The target is a universal stress protein from Pseudomonadaceae.

Target sequence: MRKILLAFDGSDSSKRAVQYVIDFARMHGATLDVHLINVQHEAVLYGEYVNDEMIDNMQQALLAKAREVLEWPAEQLKGAGIAQQTHALLGNVAEQVSIASKQLGCDTVVMGTRGLGSFSGMLLGSVATRVVHAVPVPVLLVK

Starting binder sequence: DDDVEIFFAYEKKKDGKEYYKIRIKTKNQDVLIIFRKQEGFEEKIKEFLDLFFSGYSKEKKKYLKDLVLKLIKKQ

Here is the predicted structure of the unmutated complex.
């Protein structure tokens, strides 16, 4: 685990995932390269009165939101001395995670999760399930 | 002392893809790591376990690794 794609959405579990990565780097003396990603869903707008300017403004607002969400984890990693880069994207979360992990050469995807369930009913959220199926690298879920 | 709980699951999807799911609970951590069965996956599992249990005694680390690898081979 040396080049990590860390999906962050501002949830408590995603914050614990960031802390896990920090603790991992400190405990093992590992040099990590962390790519923080947030993907906002694209807005779909319909109607006679919807124009390209309105669509562009919405898309820019979503990207600004993604950048804002990534501010906290970027500062946490920077404060821990961990090399990091942020990626604010629009689209389908699992698709963008898959594309980014491949393009950046990540060896692991890290995500937070609220629940892991019982062994027989180990429940993944729909995003986590899609990511697991979309990427050829290990997926680490932090509760 | 260190109670370590390890949960293992195997999953084969309709498209034929196979996954090994390893949940490790300790006093301080609760993580699930999922590996796709593919060339080199056992080495990735060994590497992860070495790192995850690096703070443990050599004997306990070997015991826990051997346990997980044995569970994988049952599939």

Nothing here was measured; all structures and effects on binding are computed predictions.

The first design makes the binder edits D30->E + F35->Y, both in strand 3. D30 lies against target K143, joined to it by a backbone hydrogen bond, and F35 rests on target P138. Predicted affinity falls sharply relative to the starting binder, which remains the baseline. The variant has no reliable bound position, so its contacts are unknown. Both side chains grow, and either might disturb the strand's fit.

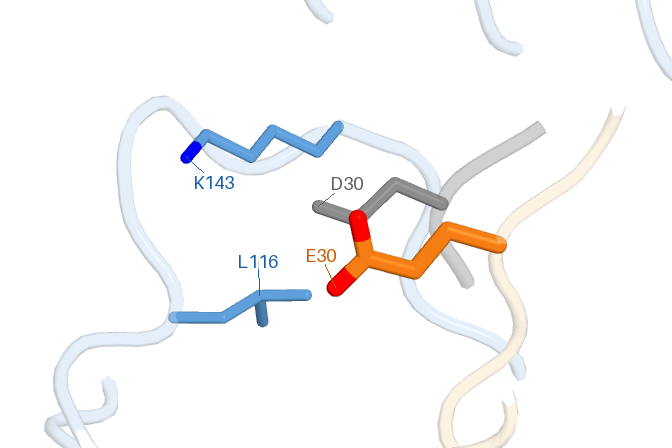
Binder edit D30->E overlaid on the baseline pose, with the old side chain gray, the new one orange, and target L116 and K143 blue. These views use one predicted model apiece and draw its polar contacts as dashes; the text follows the consensus of the predictions, so the two can differ.

Next comes L32->N + L51->M. Binder L32, in strand 3, touches target L116, M122 and L141 and pairs with the L141 backbone. Binder L51, in helix 1, touches target F24 and bonds through its backbone to target H28. Together the edits are predicted to be strongly affinity-reducing. No dependable complex emerges. Polar asparagine probably suits those hydrophobic neighbours poorly, though the methionine may contribute.

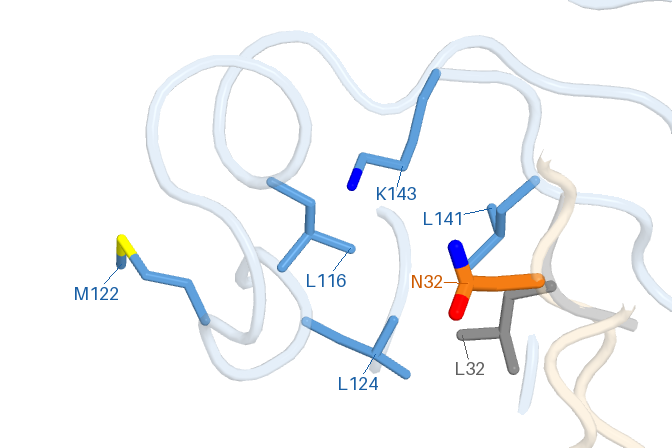
Binder edit L32->N among target L116, M122, L124, L141 and K143.

In K21->R + D30->A, the binder changes a strand 2 lysine that touches target M122 and the aspartate beside target K143. The variant shows much poorer predicted binding and cannot be placed with confidence. Alanine can still make backbone hydrogen bonds, so the cost may lie in removing a negative charge near the target lysine, or in the bulkier arginine.

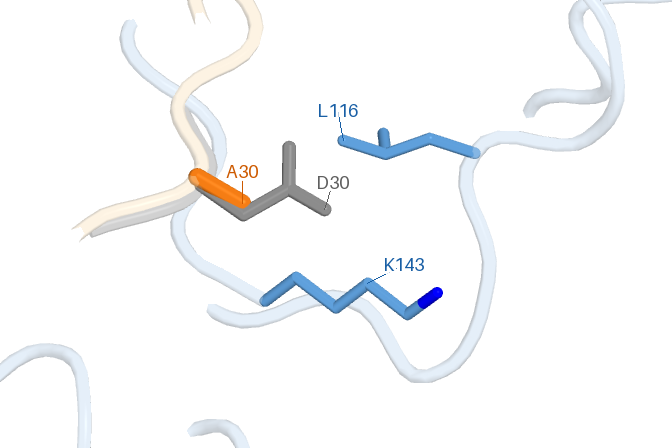
Binder edit D30->A overlaid on the baseline pose, near target L116 and K143.

Consider F8->S + R36->L. Binder F8, in strand 1, has no consistent target contact, while R36, in strand 3, hydrogen bonds to the backbone of target H133 and V135. Computed affinity drops far below the baseline, and the binding arrangement becomes uncertain. Leucine cannot supply arginine's side-chain hydrogen bonds, and losing the phenylalanine could separately weaken the binder's fold.

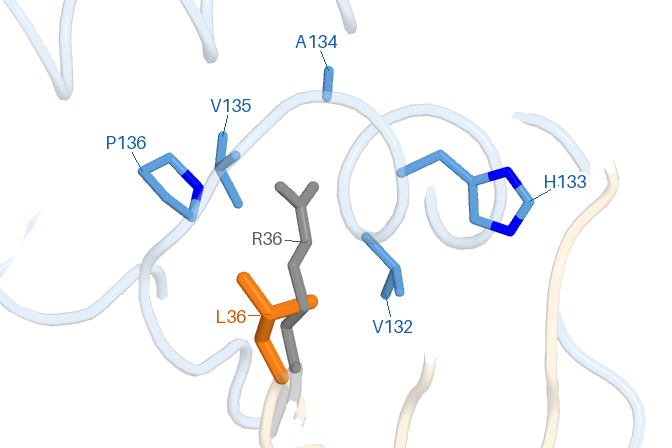
Binder edit R36->L overlaid on the baseline pose, beside target H133, V135 and P136.

The design L32->F + K44->I alters the binder leucine facing target L116, M122 and L141, along with a helix 1 lysine lying against target P138. The modelled effect is a large loss of affinity, with no trustworthy placement. Phenylalanine keeps position 32 hydrophobic, so its size or shape may be at fault, but the effect of I44 cannot be separated out.

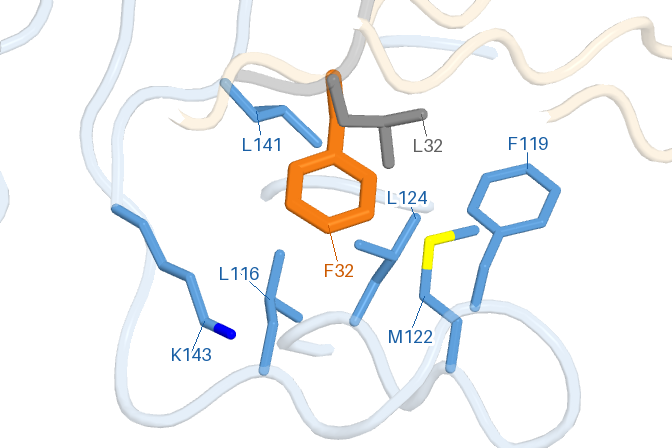
Binder edit L32->F with target L116, F119, M122, L124 and L141.

The single edit I34->V shortens a binder side chain in strand 3. I34 touches target V132 and pairs with the backbone of target V139. The variant shows better predicted binding and becomes the baseline. Valine keeps both interactions, while binder E11 gains a hydrogen bond to target H133 and binder L32 reaches target L124. A smaller branched residue may let the surfaces settle closer together.

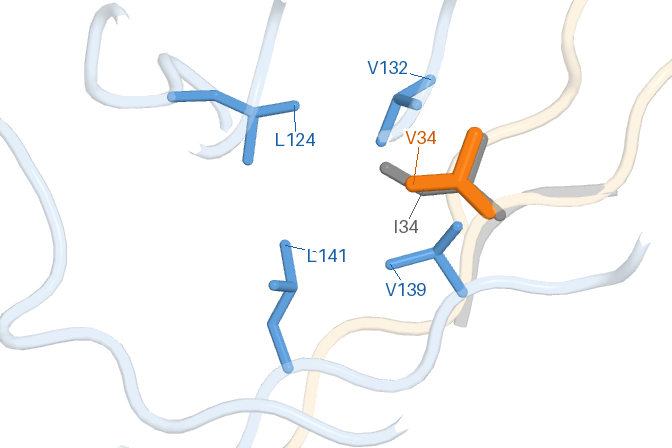
Binder edit I34->V with target L124, V132, V139 and L141.

On this baseline comes F7->L + L32->K. Binder F7, in strand 1, touches target S120 and M122, and binder L32 now contacts target M122, L124 and L141. Predicted affinity decreases greatly, and the binder finds no well-defined position. Burying a charge among hydrophobic residues is a likely penalty, perhaps compounded by losing the aromatic ring at position 7.

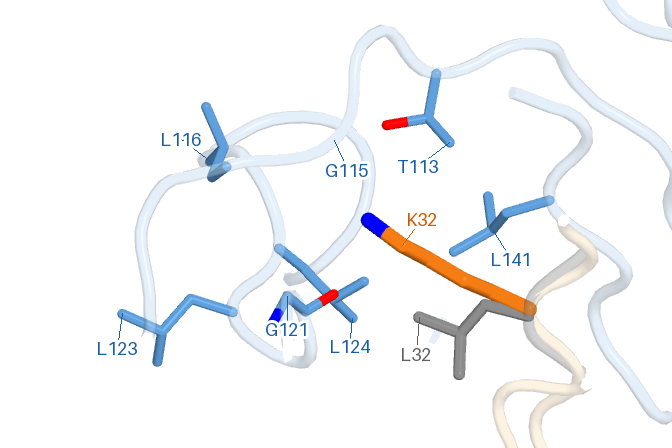
Binder edit L32->K overlaid on the baseline pose, near target L116, L123, L124 and L141.

With L32->I + Q75->H, the same leucine against target M122, L124 and L141 changes alongside the binder's terminal residue, which has no regular target contact. The pair is predicted to enhance affinity, and both edits are carried forward. I32 keeps the packing and backbone bond with target L141 but trades M122 and L124 for K143. Binder R23 also meets target K143, while binder A9 leaves target M122. H75 makes no lasting contact, so isoleucine's preference for strands is a plausible explanation, though it is not tested alone.

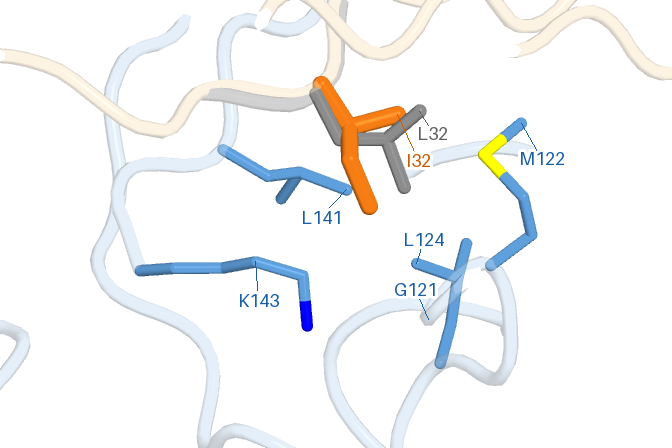
Binder edit L32->I with target M122, L124, L141 and K143.

Now take Y19->R + L51->K. Binder Y19, in strand 2, lies against target V132 and H133, and binder L51 against target F24 and H28. The variant shows far poorer computed binding. Yet both new residues keep those contacts, and R19 adds hydrogen bonds to the target backbone. Other contacts shift, with binder R23 and I32 leaving target K143. The contacts do not clearly explain so large a loss; extra positive charge on a lysine-rich binder is one possibility.

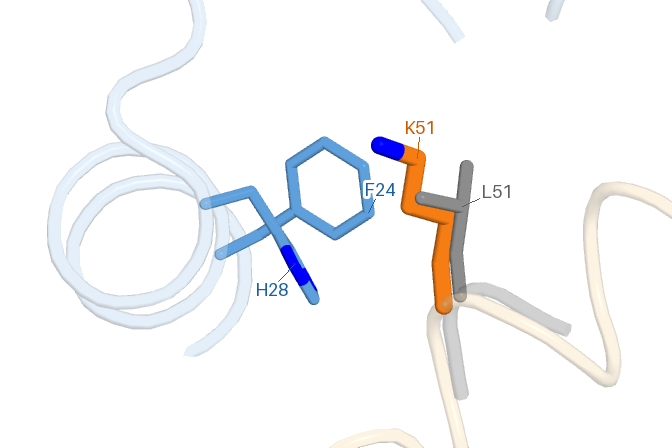
Binder edit L51->K beside target F24 and H28.

The edits V34->Q + F52->L replace the binder valine that touches target V132 and pairs with V139, and a helix 1 phenylalanine that only grazes target Y20. Modelled affinity is far below the baseline, with no credible bound arrangement. Glutamine is longer and more polar than valine and probably fits this hydrophobic spot badly, although F52 may also matter for the binder's own packing.

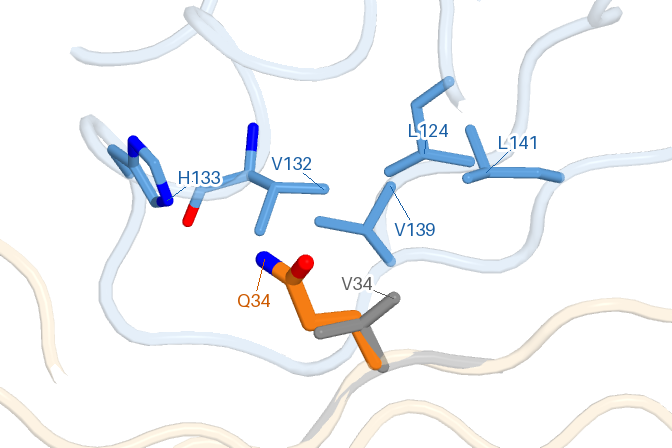
Binder edit V34->Q overlaid on the baseline pose, among target L124, V132, V139 and L141.

In K13->H + F35->V, the binder residues concerned are a strand 1 lysine touching target H133 and the phenylalanine on target P138. The change is predicted to be roughly affinity-neutral and is not kept. H13 adds a hydrogen bond to target H133 as binder E11 loses its own, and V35 still touches target P138. Contacts around target Y20 and L140 also rearrange, so gains and losses may cancel.

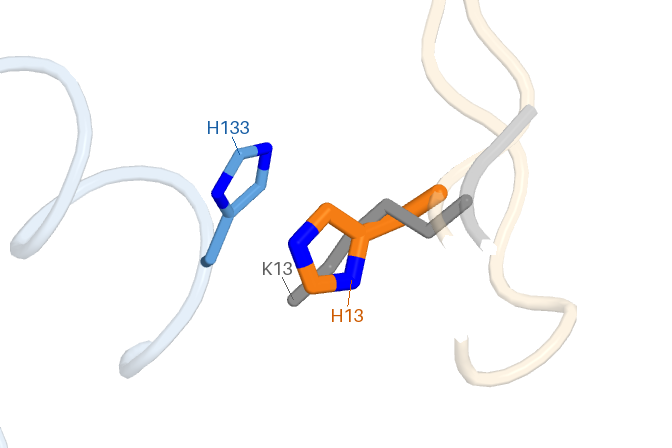
Binder edit K13->H next to target H133.

The design E11->D + K21->R preserves both charges. Binder E11, in strand 1, hydrogen bonds to target H133, while binder K21 now only brushes target M122 and L124. Predicted binding is much poorer. D11 has no steady hold on the target, R21 merely skims target L124, and binder F7 and R23 lose interactions with the target loop carrying S120 and M122. Aspartate may be too short to reach the histidine, and arginine may unsettle the loop contacts.

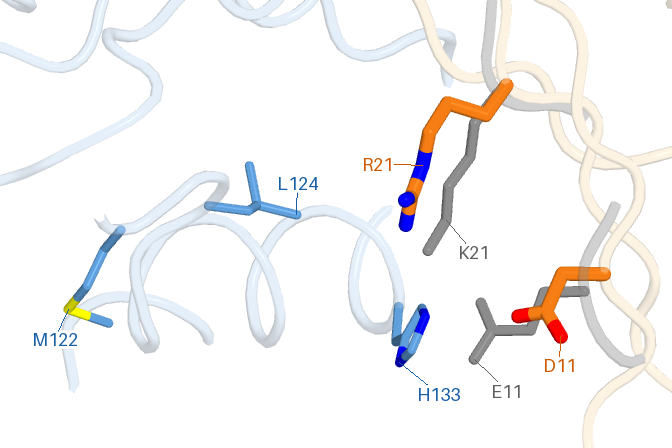
Binder edits E11->D + K21->R with target M122, L124 and H133.

On its own, F35->W enlarges the binder ring resting on target P138. Computed affinity decreases steeply relative to the baseline. Tryptophan still touches the proline, and binder K13 even gains a hydrogen bond to target H133, so the contacts leave the loss unexplained. The edit is isolated, however, and excess bulk is a reasonable guess.

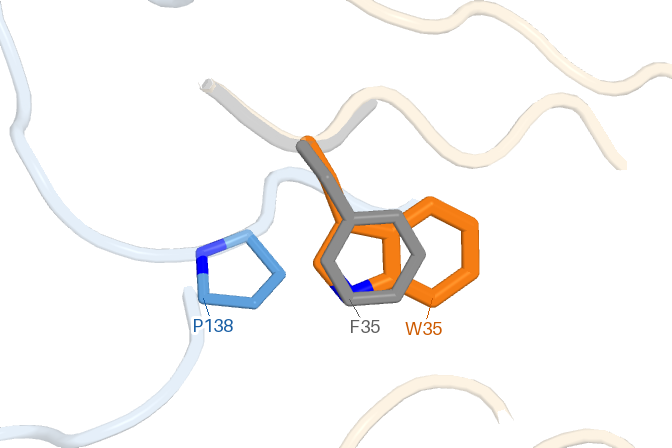
Binder edit F35->W against target P138.

The pair K13->Y + F35->Q returns to the binder residues touching target H133 and P138, respectively. It is a strongly affinity-reducing change in the prediction. Both contacts persist and Y13 hydrogen bonds to target H133, but among other shifts binder E11 loses that partner and binder I33 leaves target L140. Since valine was tolerated at position 35 in another pair, polarity may be the trouble here, though the tyrosine could share the blame.

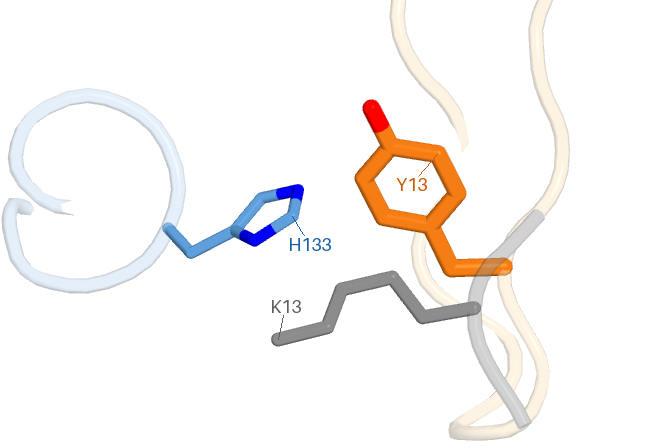
Binder edit K13->Y next to target H133.

Next is V31->I + L51->E. Binder V31, in strand 3, sits against target Y20, L140 and V142; binder L51 touches target F24 and H28. The variant shows better modelled binding and becomes the baseline. I31 keeps the same partners and may fill the space more fully. E51 stops packing against target H28 but retains its backbone bond to it and the F24 contact, and adds a hydrogen bond to the backbone of target M1. Either edit, or both, could supply the gain.

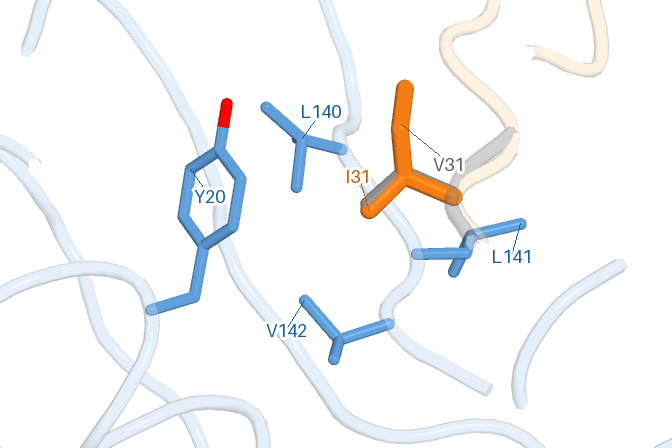
Binder edit V31->I with target Y20, L140, L141 and V142.

In K17->E + S54->A, binder K17 lies in strand 2 without a stable target contact, and the loop residue S54 only lightly meets target M27 and H28. Predicted affinity about matches the baseline, which stays in place. The new residues are just as peripheral, which probably explains the result. Binder R23 no longer sits close to the like charge of target K143, with no evident benefit.

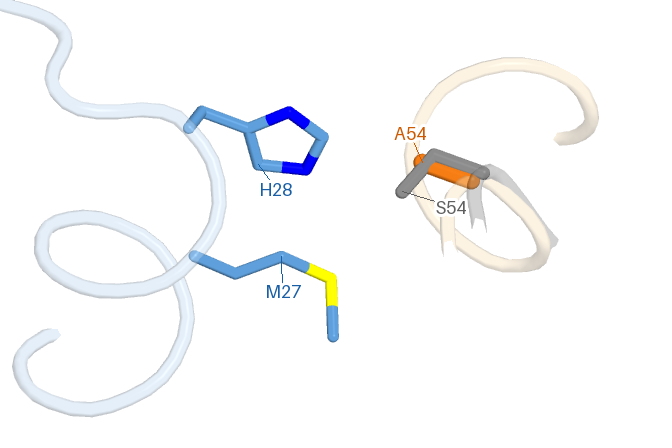
Binder edit S54->A near target M27 and H28.

The design Y19->F + I33->L changes the binder tyrosine on target V132 and H133 and a strand 3 isoleucine spanning target P138 and L140. It is predicted to reduce affinity and is set aside. F19 keeps its contacts, but L33 loses the proline, even as binder I32 gains target M122. Leucine's different branching may fit less well, or the tyrosine hydroxyl may be missed.

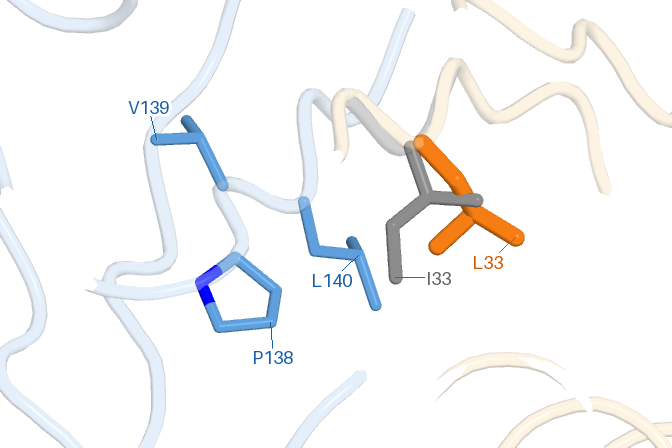
Binder edit I33->L with target P138, V139 and L140.

With Q29->N + K44->F, the binder changes a loop glutamine touching target Y20 and the lysine on target P138. The variant shows far poorer predicted binding. Both contacts remain, and binder F41 and F48 gain packing, but binder R23 stops packing against target S120 and binder Q38 loses its hydrogen bond to the backbone of target P136. A rigid ring at position 44 might shift the binder, though the shorter residue at 29 could also contribute.

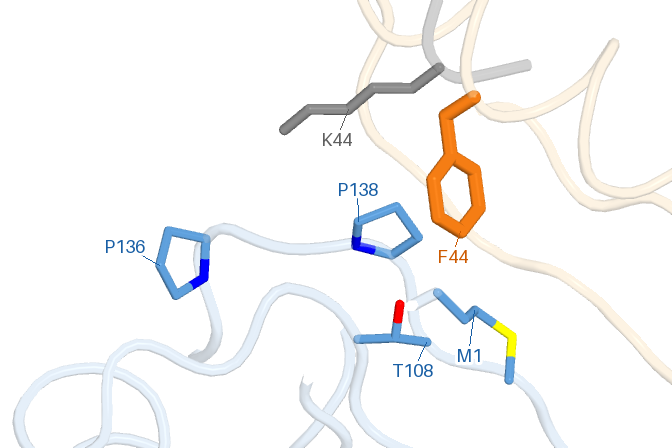
Binder edit K44->F with target M1, T108, P136 and P138.

The best design overall carries V31->I + L32->I + I34->V + L51->E + Q75->H, and its predicted binding is far better than that of the starting binder.

Final binder sequence: DDDVEIFFAYEKKKDGKEYYKIRIKTKNQDIIIVFRKQEGFEEKIKEFLDEFFSGYSKEKKKYLKDLVLKLIKKH

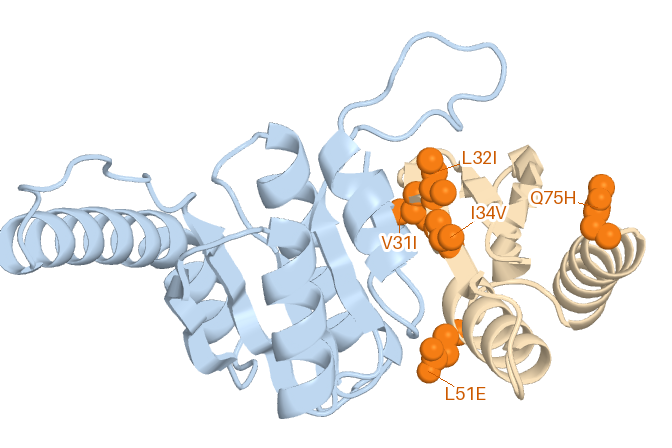
The final complex, with the target pale blue, the binder pale orange, and side chains that differ from the start as orange spheres.

Against this target, the predictions favor a binder strand that pairs with the target's C-terminal stretch, with backbone hydrogen bonds from binder positions 30, 32 and 34 to target K143, L141 and V139. Along it they favor hydrophobic, beta-branched side chains, which fork close to the backbone and suit strands: isoleucine at 31, 32 and 33, and the smaller valine at 34. That valine is the only gain traced to a single edit. Binder position 35 appears to need a nonpolar residue no larger than phenylalanine against target P138.

Around the strand, the favored binder keeps E11, K13 and Y19 at target H133, F7 and R23 at target S120 and M122, and Q38 bonded to the backbone of target P136. From binder helix 1, K44, F48 and F52 cover target P138, L140 and Y20, while glutamate at 51 reaches the target's N-terminus.

The predictions argue against tryptophan at binder position 35. Less certainly, because the edits came in pairs, they also disfavor polar, charged or aromatic residues at 32, glutamine at 34 or 35, a shorter acid at 11, hydrophobic replacements for K44, and replacing D30.